Mutational analysis of a nanobody designed against a thioredoxin-like fold protein

The target is a thioredoxin-like fold domain-containing protein from unclassified Planctomycetota.

Target sequence: MTVAIFGKEDCQICKAARKKIAFFLGKWGLSGKVATKFYDMSTVDGMAEGAFHDVLEIPTTIIFAGEKSLARWEGKLPPSSELGAHLQNSLK

Starting nanobody, numbered sequentially along the chain: QVQLQESGGGLVQAGGSLRLSCAASGTSISDYNMGWYRQAPGKERELVAGINTGGIAVYADSVKSRFTISRDNAKNTVYLQMNSLKPEDTAVYYCAAQYRGRLGWRYWGQGTQVTVSS

Structure prediction before any mutation:
Amino acid sequence: MTVAIFGKEDCQICKAARKKIAFFLGKWGLSGKVATKFYDMSTVDGMAEGAFHDVLEIPTTIIFAGEKSLARWEGKLPPSSELGAHLQNSLK
Amino acid sequence: QVQLQESGGGLVQAGGSLRLSCAASGTSISDYNMGWYRQAPGKERELVAGINTGGIAVYADSVKSRFTISRDNAKNTVYLQMNSLKPEDTAVYYCAAQYRGRLGWRYWGQGTQVTVSS
């Protein structure tokens, strides 16, 4: 299971999203079970991955389980209750 | 089980053209996003071009307008048309595949050498 964050290094809201996700993964004991990955949209690799997933706004956060996307938040930080619903419930 | 085989590399003079091919086996590429990477000696591997399942392409700025990625799902093949080649395009070129909806590149070819002489 992977939480992908699409953004830019100089984007303050993107930095806040990364911090919030890391904080809640730690709080829920999931840091070793759920990977996080940041896609820098200022790089060609990040731009390509963003295009492959139709990312139009930053930050965009997507939860992946294998070949499925479970949840997606565009242009905002994921609400902690929604983040928990997808990450904690899928691991029960 | 997916295998990718690049071909079409070689030696070419600056200003010349080459067409790279990436033949896939073990699955249909119709469900895959495809990409071309390159790696010059002593440098990191970099994405040159990518193309999604619907044919929408992205390019590195350094190759934009000179290179064209395309796909032929009936032939299970992806192409990179390289025009107006420069010595700095010299690299090993790799084909890569990503199942749509997955994250990152799962399958890689072995690479084909492109050498552009001045």

All structures and effects on binding are computed estimates, and none has been tested experimentally.

1. If G101D and L103T are introduced, the starting design is predicted to remain the better binder. In the binder's CDR3, L103 lies against target T2, A4, Y39, E49, H53 and F64, while G101 grazes target H53, F64 and E67. The variant has no reliable bound model. Threonine may be too short and polar for this partly hydrophobic patch, and aspartate may be repelled by target E67.

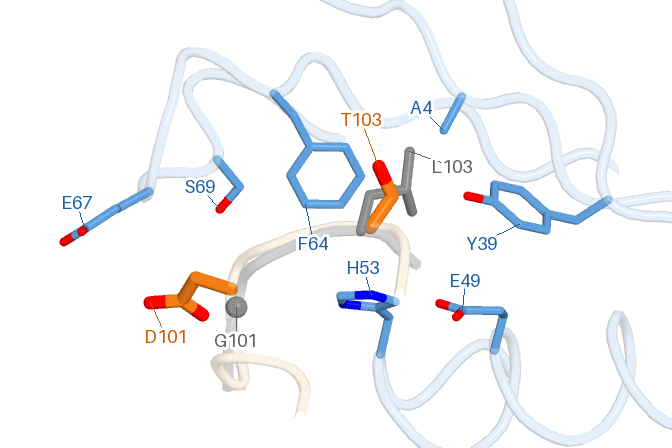
G101D and L103T with target Y39, E49, H53, F64 and E67; old side chains are gray, new ones orange and target residues blue. Each close-up shows one of several predicted models, with close polar atoms joined by dashes; the text goes by what most predictions agree on, which may be fewer bonds.

2. Following N33V, G50A and Y99F, predicted affinity falls sharply relative to the starting design. Binder N33 in CDR1 rests on target F52, which G50 in CDR2 also brushes, and Y99 in CDR3 contacts target E67. The variant cannot be placed with confidence. All three mutations make the binder more hydrophobic, which evidently is not enough to improve the fit.

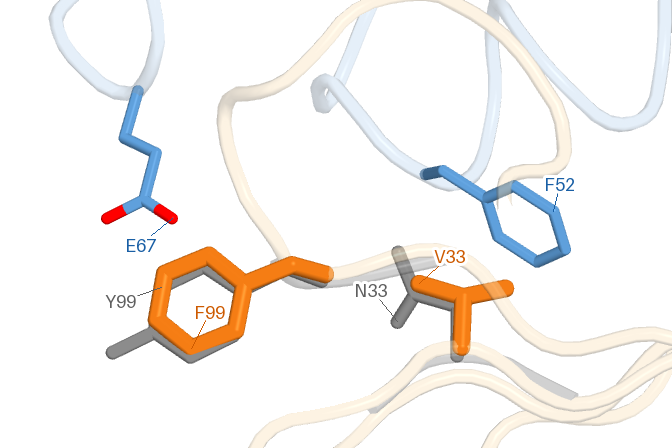
N33V and Y99F, overlaid on the earlier design's pose, with target F52 and E67.

3. With N52Q and L103D in place, the target is expected to be engaged less well than by the starting design. Binder N52 in CDR2 originally contacts target F52, and glutamine moves its amide farther from the backbone. No dependable pose emerges, but aspartate at binder position 103 would put a negative charge beside target E49 and F64, a probable penalty.

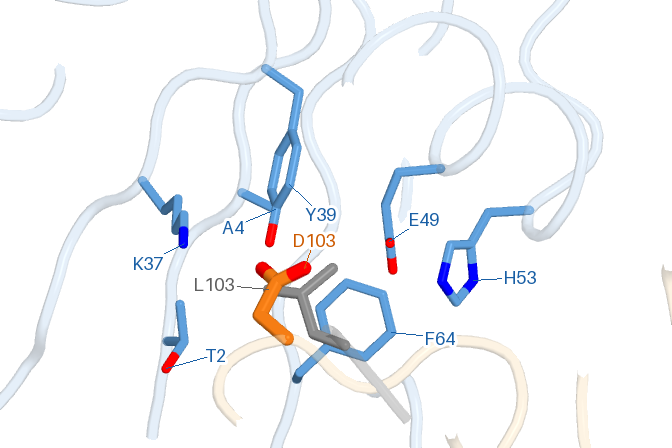
L103D, overlaid on the earlier design's pose, with target Y39, E49, H53 and F64.

4. In terms of predicted binding, V58M and Y99D make the binder inferior to the starting design. The compact V58 of CDR2 sits against target A48 on a helix, where a longer side chain may fit poorly. Aspartate replaces the binder ring that meets target E67 and could repel that glutamate. The variant's placement is uncertain, so both explanations are inferences.

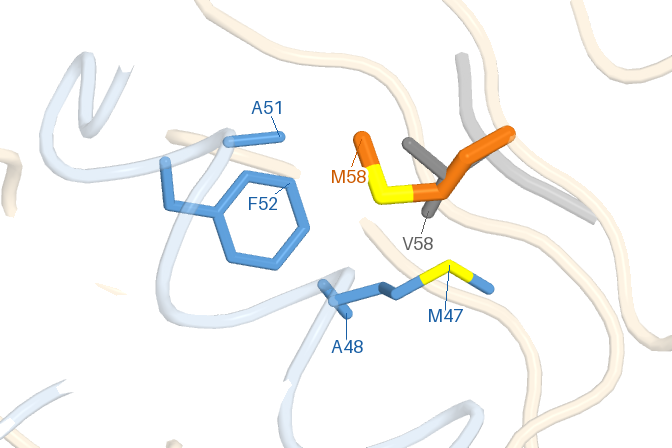
V58M with target M47, A48, A51 and F52.

5. Upon the mutations G50W, V58Y and G104Y, the complex is predicted to form far less readily than with the starting design. Binder G50 and V58 face target F52 and A48, respectively, and G104 in CDR3 makes a backbone hydrogen bond to target E49. No convincing bound arrangement is found. Large rings at these closely approaching positions plausibly crowd the target helix.

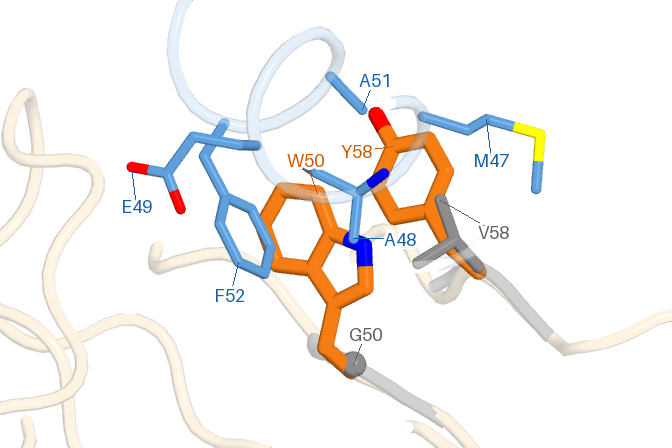
G50W and V58Y, overlaid on the earlier design's pose, with target M47, A48, A51 and F52.

6. If N33W and L103V are made, the starting design is expected to outperform the variant. The original binder residues contact target F52 and the patch around target Y39 and F64, respectively; the new contacts cannot be assigned. Tryptophan may be too bulky beside F52, and valine, although hydrophobic, has less reach than leucine.

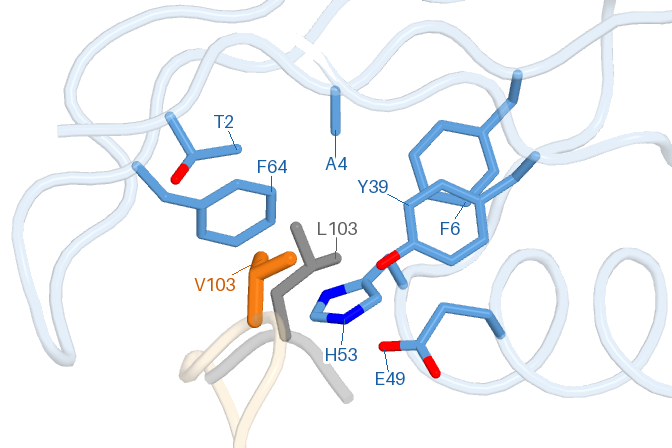
L103V, overlaid on the earlier design's pose, with target Y39, E49, H53 and F64.

7. Following Y59W and L103M, predicted affinity stays about level with the starting design, which is retained. Binder Y59 in CDR2 skims target V44 and M47, whereas W59 skims only V44. M103 keeps just target F64 from the leucine's partners. Binder R106 gains a salt bridge to target E67, but binder Y37 and Q98 lose hydrogen bonds to target D45 and E49, respectively, and binder L47 no longer rests against D45. The gain may offset the losses, and a long nonpolar side chain appears tolerable at position 103.

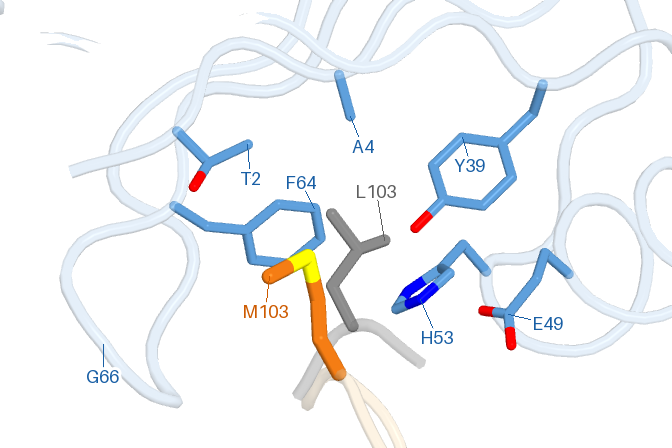
L103M with target Y39, E49, H53 and F64.

8. With M34F and R100K in place, the target is predicted to be engaged better than by the starting design, and both mutations are carried forward. Position 34 in CDR1 only grazes target F52 before and after, and neither basic residue at position 100 in CDR3 makes a steady target contact. The hydrogen bond from framework Y37 to target D45 disappears. These contacts do not explain the improvement.

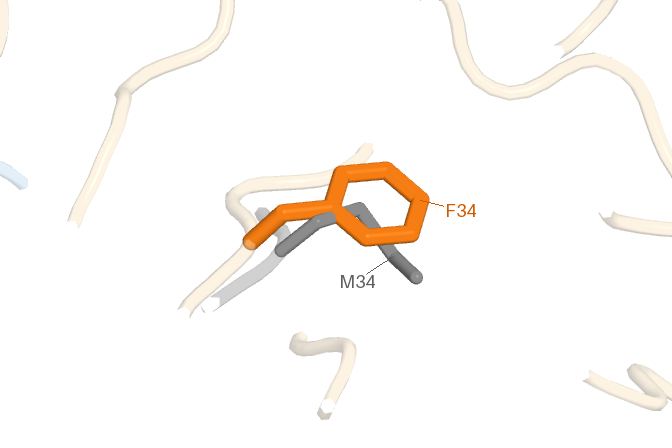
M34F, with no target residue close enough to be drawn.

9. In terms of modeled binding, F34M and Q98Y make the binder far inferior to the best design so far, variant 8. F34M restores the starting residue near target F52, while Q98Y replaces the CDR3 glutamine that hydrogen-bonds to target E49. The variant lacks a trustworthy pose. A rigid ring may be unable to reproduce that bond, although the reversion could also contribute.

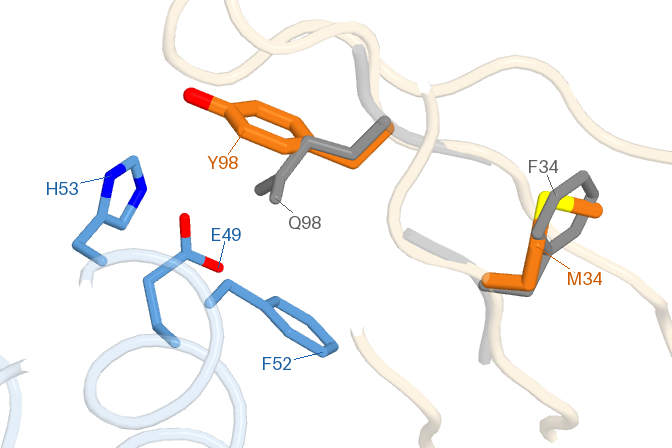
F34M and Q98Y, overlaid on the earlier design's pose, with target E49, F52 and H53.

10. Upon the mutations I51V and W105F, the complex is predicted to form more readily than with variant 8, and both are kept. F105 in CDR3 preserves the aromatic contact with target F52, while position 51 in CDR2 stays at the margin of that residue. Binder N52 gains a hydrogen bond to the backbone of target A51, and binder V58 now also reaches target M47. The smaller side chains may let CDR2 settle closer to the helix, but neither mutation can be credited alone.

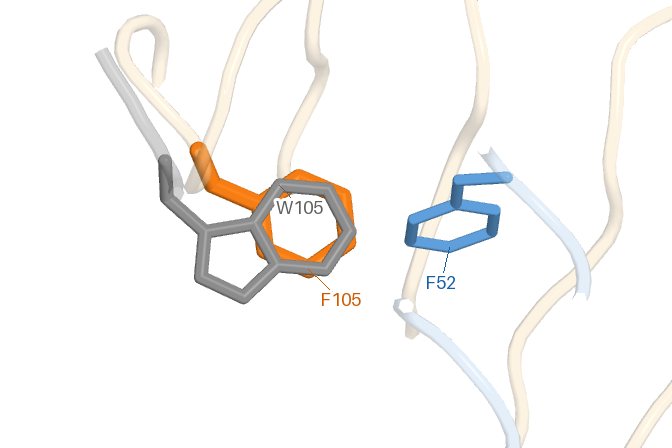
W105F with target F52.

11. If N33G and K100R are introduced, the best design so far, now variant 10, is predicted to remain by far the better binder. Glycine removes the CDR1 side chain that rests on target F52, and K100R reverts a position with no steady target contact. The binding mode becomes uncertain. Lost packing or a looser CDR1 may be responsible, though a role for the reversion is not excluded.

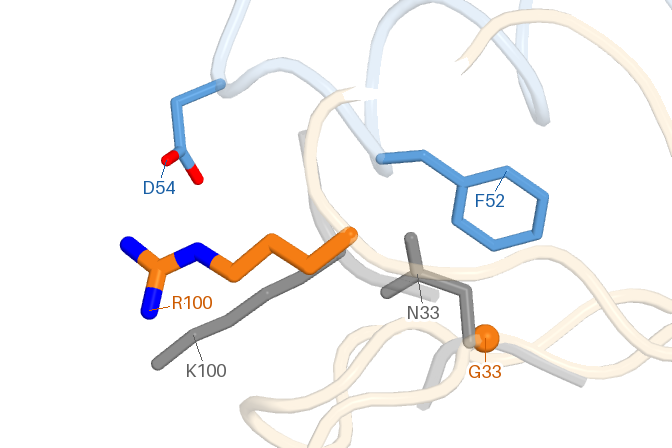
N33G and K100R with target F52 and D54.

12. Following G101A and L103V, computed affinity drops steeply relative to variant 10. There, binder L103 nestles against target Y39, E49, H53 and F64, with G101 lightly touching target H53, F64 and E67. No reliable complex is obtained. As in variant 6, valine may fall short of the patch, and alanine could restrict a loop shape that glycine allows.

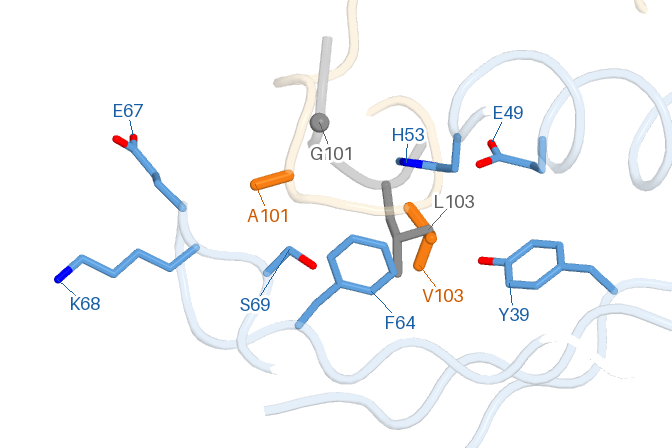
G101A and L103V with target Y39, E49, H53, F64 and E67.

13. With N33S and Q98N in place, the target is expected to be engaged much less well than by variant 10. In that design, binder N33 and Q98 both lean on target F52, and Q98 also hydrogen-bonds to target E49. The new contacts are unresolved. Both replacements are polar but shorter, suggesting that reach matters at one or both positions.

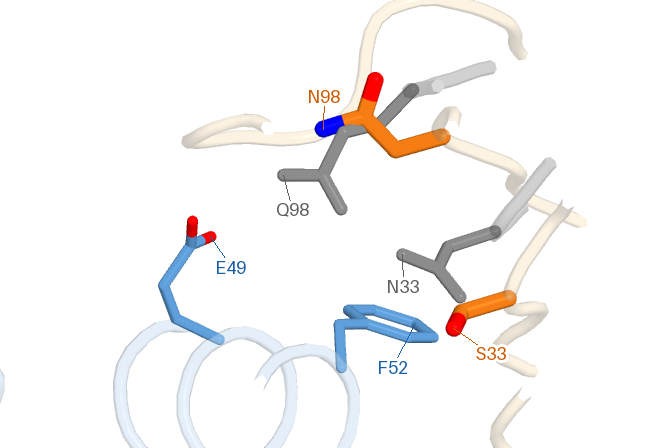
N33S and Q98N with target E49 and F52.

14. In terms of predicted binding, N33Y and Y59I leave the binder far behind variant 10. The first puts a ring in place of the small amide against target F52, and the second removes a ring that skims target V44 and M47. The variant has no well-defined position on the target. Together with variant 6, this hints that binder position 33 accommodates aromatic side chains poorly, despite its aromatic partner.

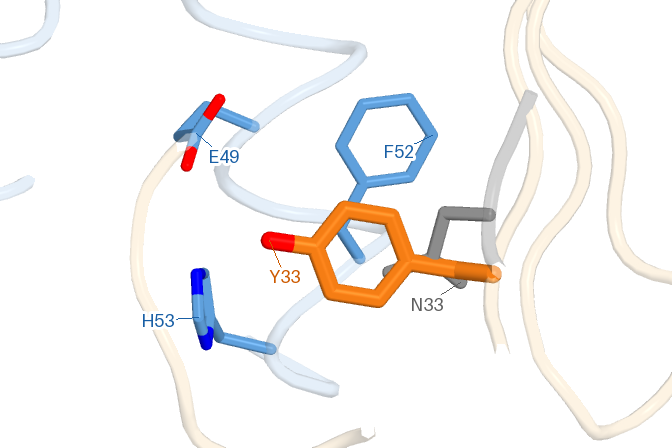
N33Y with target E49, F52 and H53.

15. Upon the mutations F34S, Y59R and L103R, the complex is expected to form far less readily than with variant 10. Binder F34 and Y59 touch the target only lightly, whereas L103 covers the patch around target Y39 and F64. No credible pose supports a salt bridge from R103 to nearby target E49. Charge may suit this patch poorly, and serine at position 34, which usually points into a nanobody's core, may unsettle CDR1.

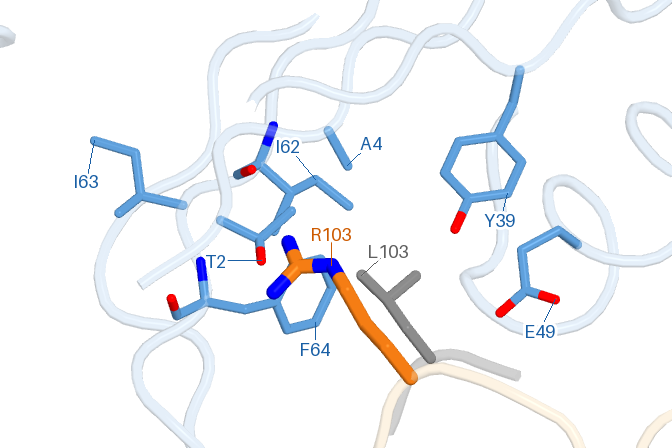
L103R, overlaid on the earlier design's pose, with target T2, A4, Y39, E49 and F64.

16. If F34L, Y59Q and G104R are made, variant 10 is predicted to remain much the stronger binder. The first two alter marginal contacts, with target F52 and with target V44 and M47, respectively. The third adds a long side chain where the binder backbone hydrogen-bonds to target E49. The resulting geometry is uncertain, but crowding could outweigh any attraction between arginine and that glutamate.

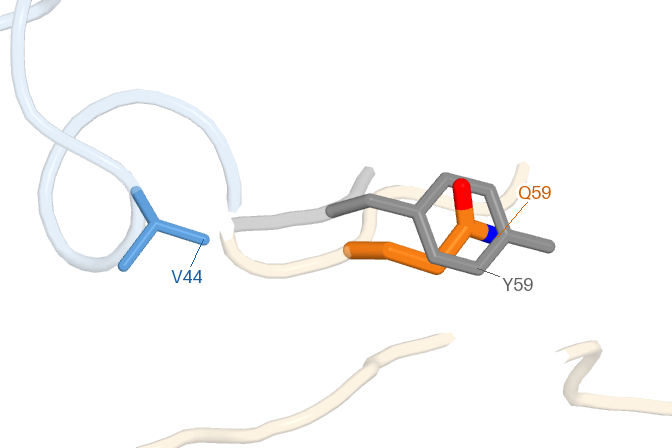
Y59Q with target V44.

17. Following R102N, L103V and G104H, predicted affinity decreases greatly relative to variant 10. Binder R102 originally lies against target E67, forms a salt bridge with it and makes a backbone hydrogen bond to target H53. The variant cannot be reliably positioned. Losing that charge, shortening the neighboring leucine and enlarging the glycine beside target E49 could each disturb this stretch of CDR3.

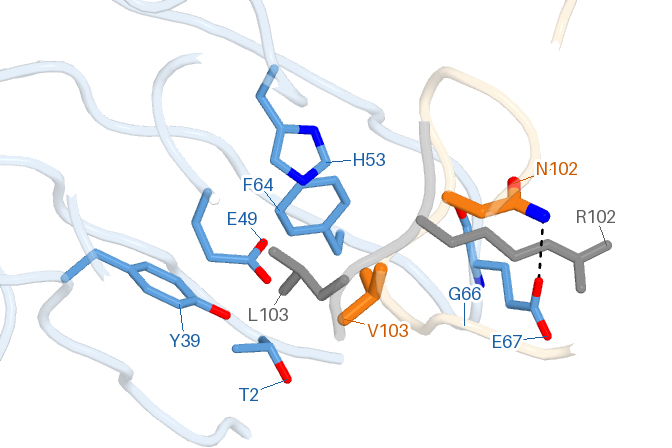
R102N and L103V with target Y39, E49, H53, F64 and E67.

18. With V51I, G54R and R106S in place, the target is predicted to be engaged better than by variant 10, and all three are carried forward. Binder G54 in CDR2 has no steady target contact, whereas R54 forms a salt bridge with D54 in a target loop. The restored I51 still only brushes target F52, and neither residue at binder position 106 steadily contacts the target. The new charge pair is a plausible source of the gain, although it is not tested separately.

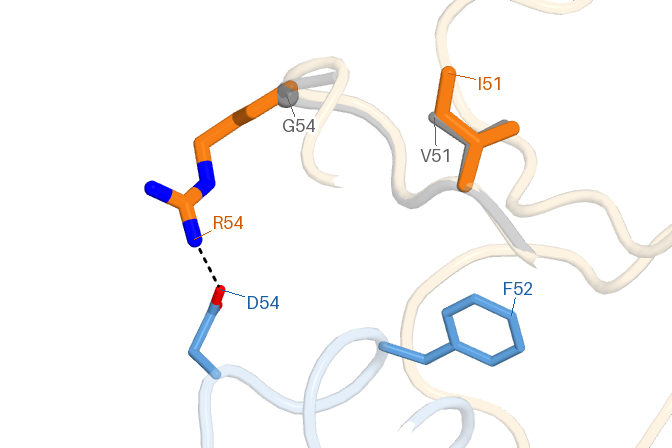
V51I and G54R with target F52 and D54.

19. In terms of modeled binding, N33G and I51V make the binder inferior to the best design so far, variant 18. Binder G33 only grazes target F52, which N33 contacts firmly, and position 51 remains peripheral. Binder N52 gains packing against target A51, while binder Q98 and the backbone of K100 gain hydrogen bonds to target H53. These additions apparently fail to compensate for the loss at F52.

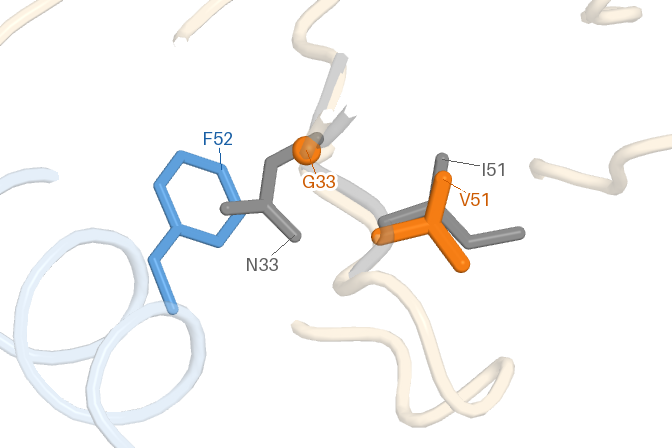
N33G and I51V with target F52.

The best design overall is variant 18, which differs from the start by M34F, G54R, R100K, W105F and R106S. It is predicted to bind far better than the starting design, and its interface is modeled with confidence.

Final sequence: QVQLQESGGGLVQAGGSLRLSCAASGTSISDYNFGWYRQAPGKERELVAGINTRGIAVYADSVKSRFTISRDNAKNTVYLQMNSLKPEDTAVYYCAAQYKGRLGFSYWGQGTQVTVSS

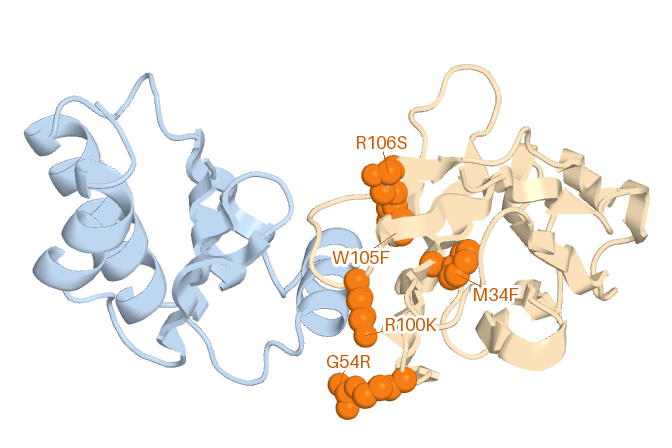
The final complex, with the target pale blue, the binder pale orange and side chains that differ from the start as orange spheres.

The predictions favor a binder that surrounds target F52 with the amides of N33, N52 and Q98 and the ring of F105. Binder N52 also hydrogen-bonds to the backbone of target A51, while Q98 and the backbone of G104 bond to target E49. Binder position 103 suits a nonpolar side chain with the reach of leucine or methionine, facing target Y39 and F64. Binder L47, V58 and A60 supply aliphatic contacts along target V44 to A48, and binder R54 and R102 pair with target D54 and E67. The combination of binder F34 and K100 is also favored, for reasons the contacts leave open.

Because every variant combines mutations, the cautions are inferences. The predictions disfavor replacing binder N33 or Q98, shortening or charging L103, and enlarging G50, V58, G101 or G104. They favor keeping the close fit around the target helix and placing positive charge opposite the acidic residues of the target's loops.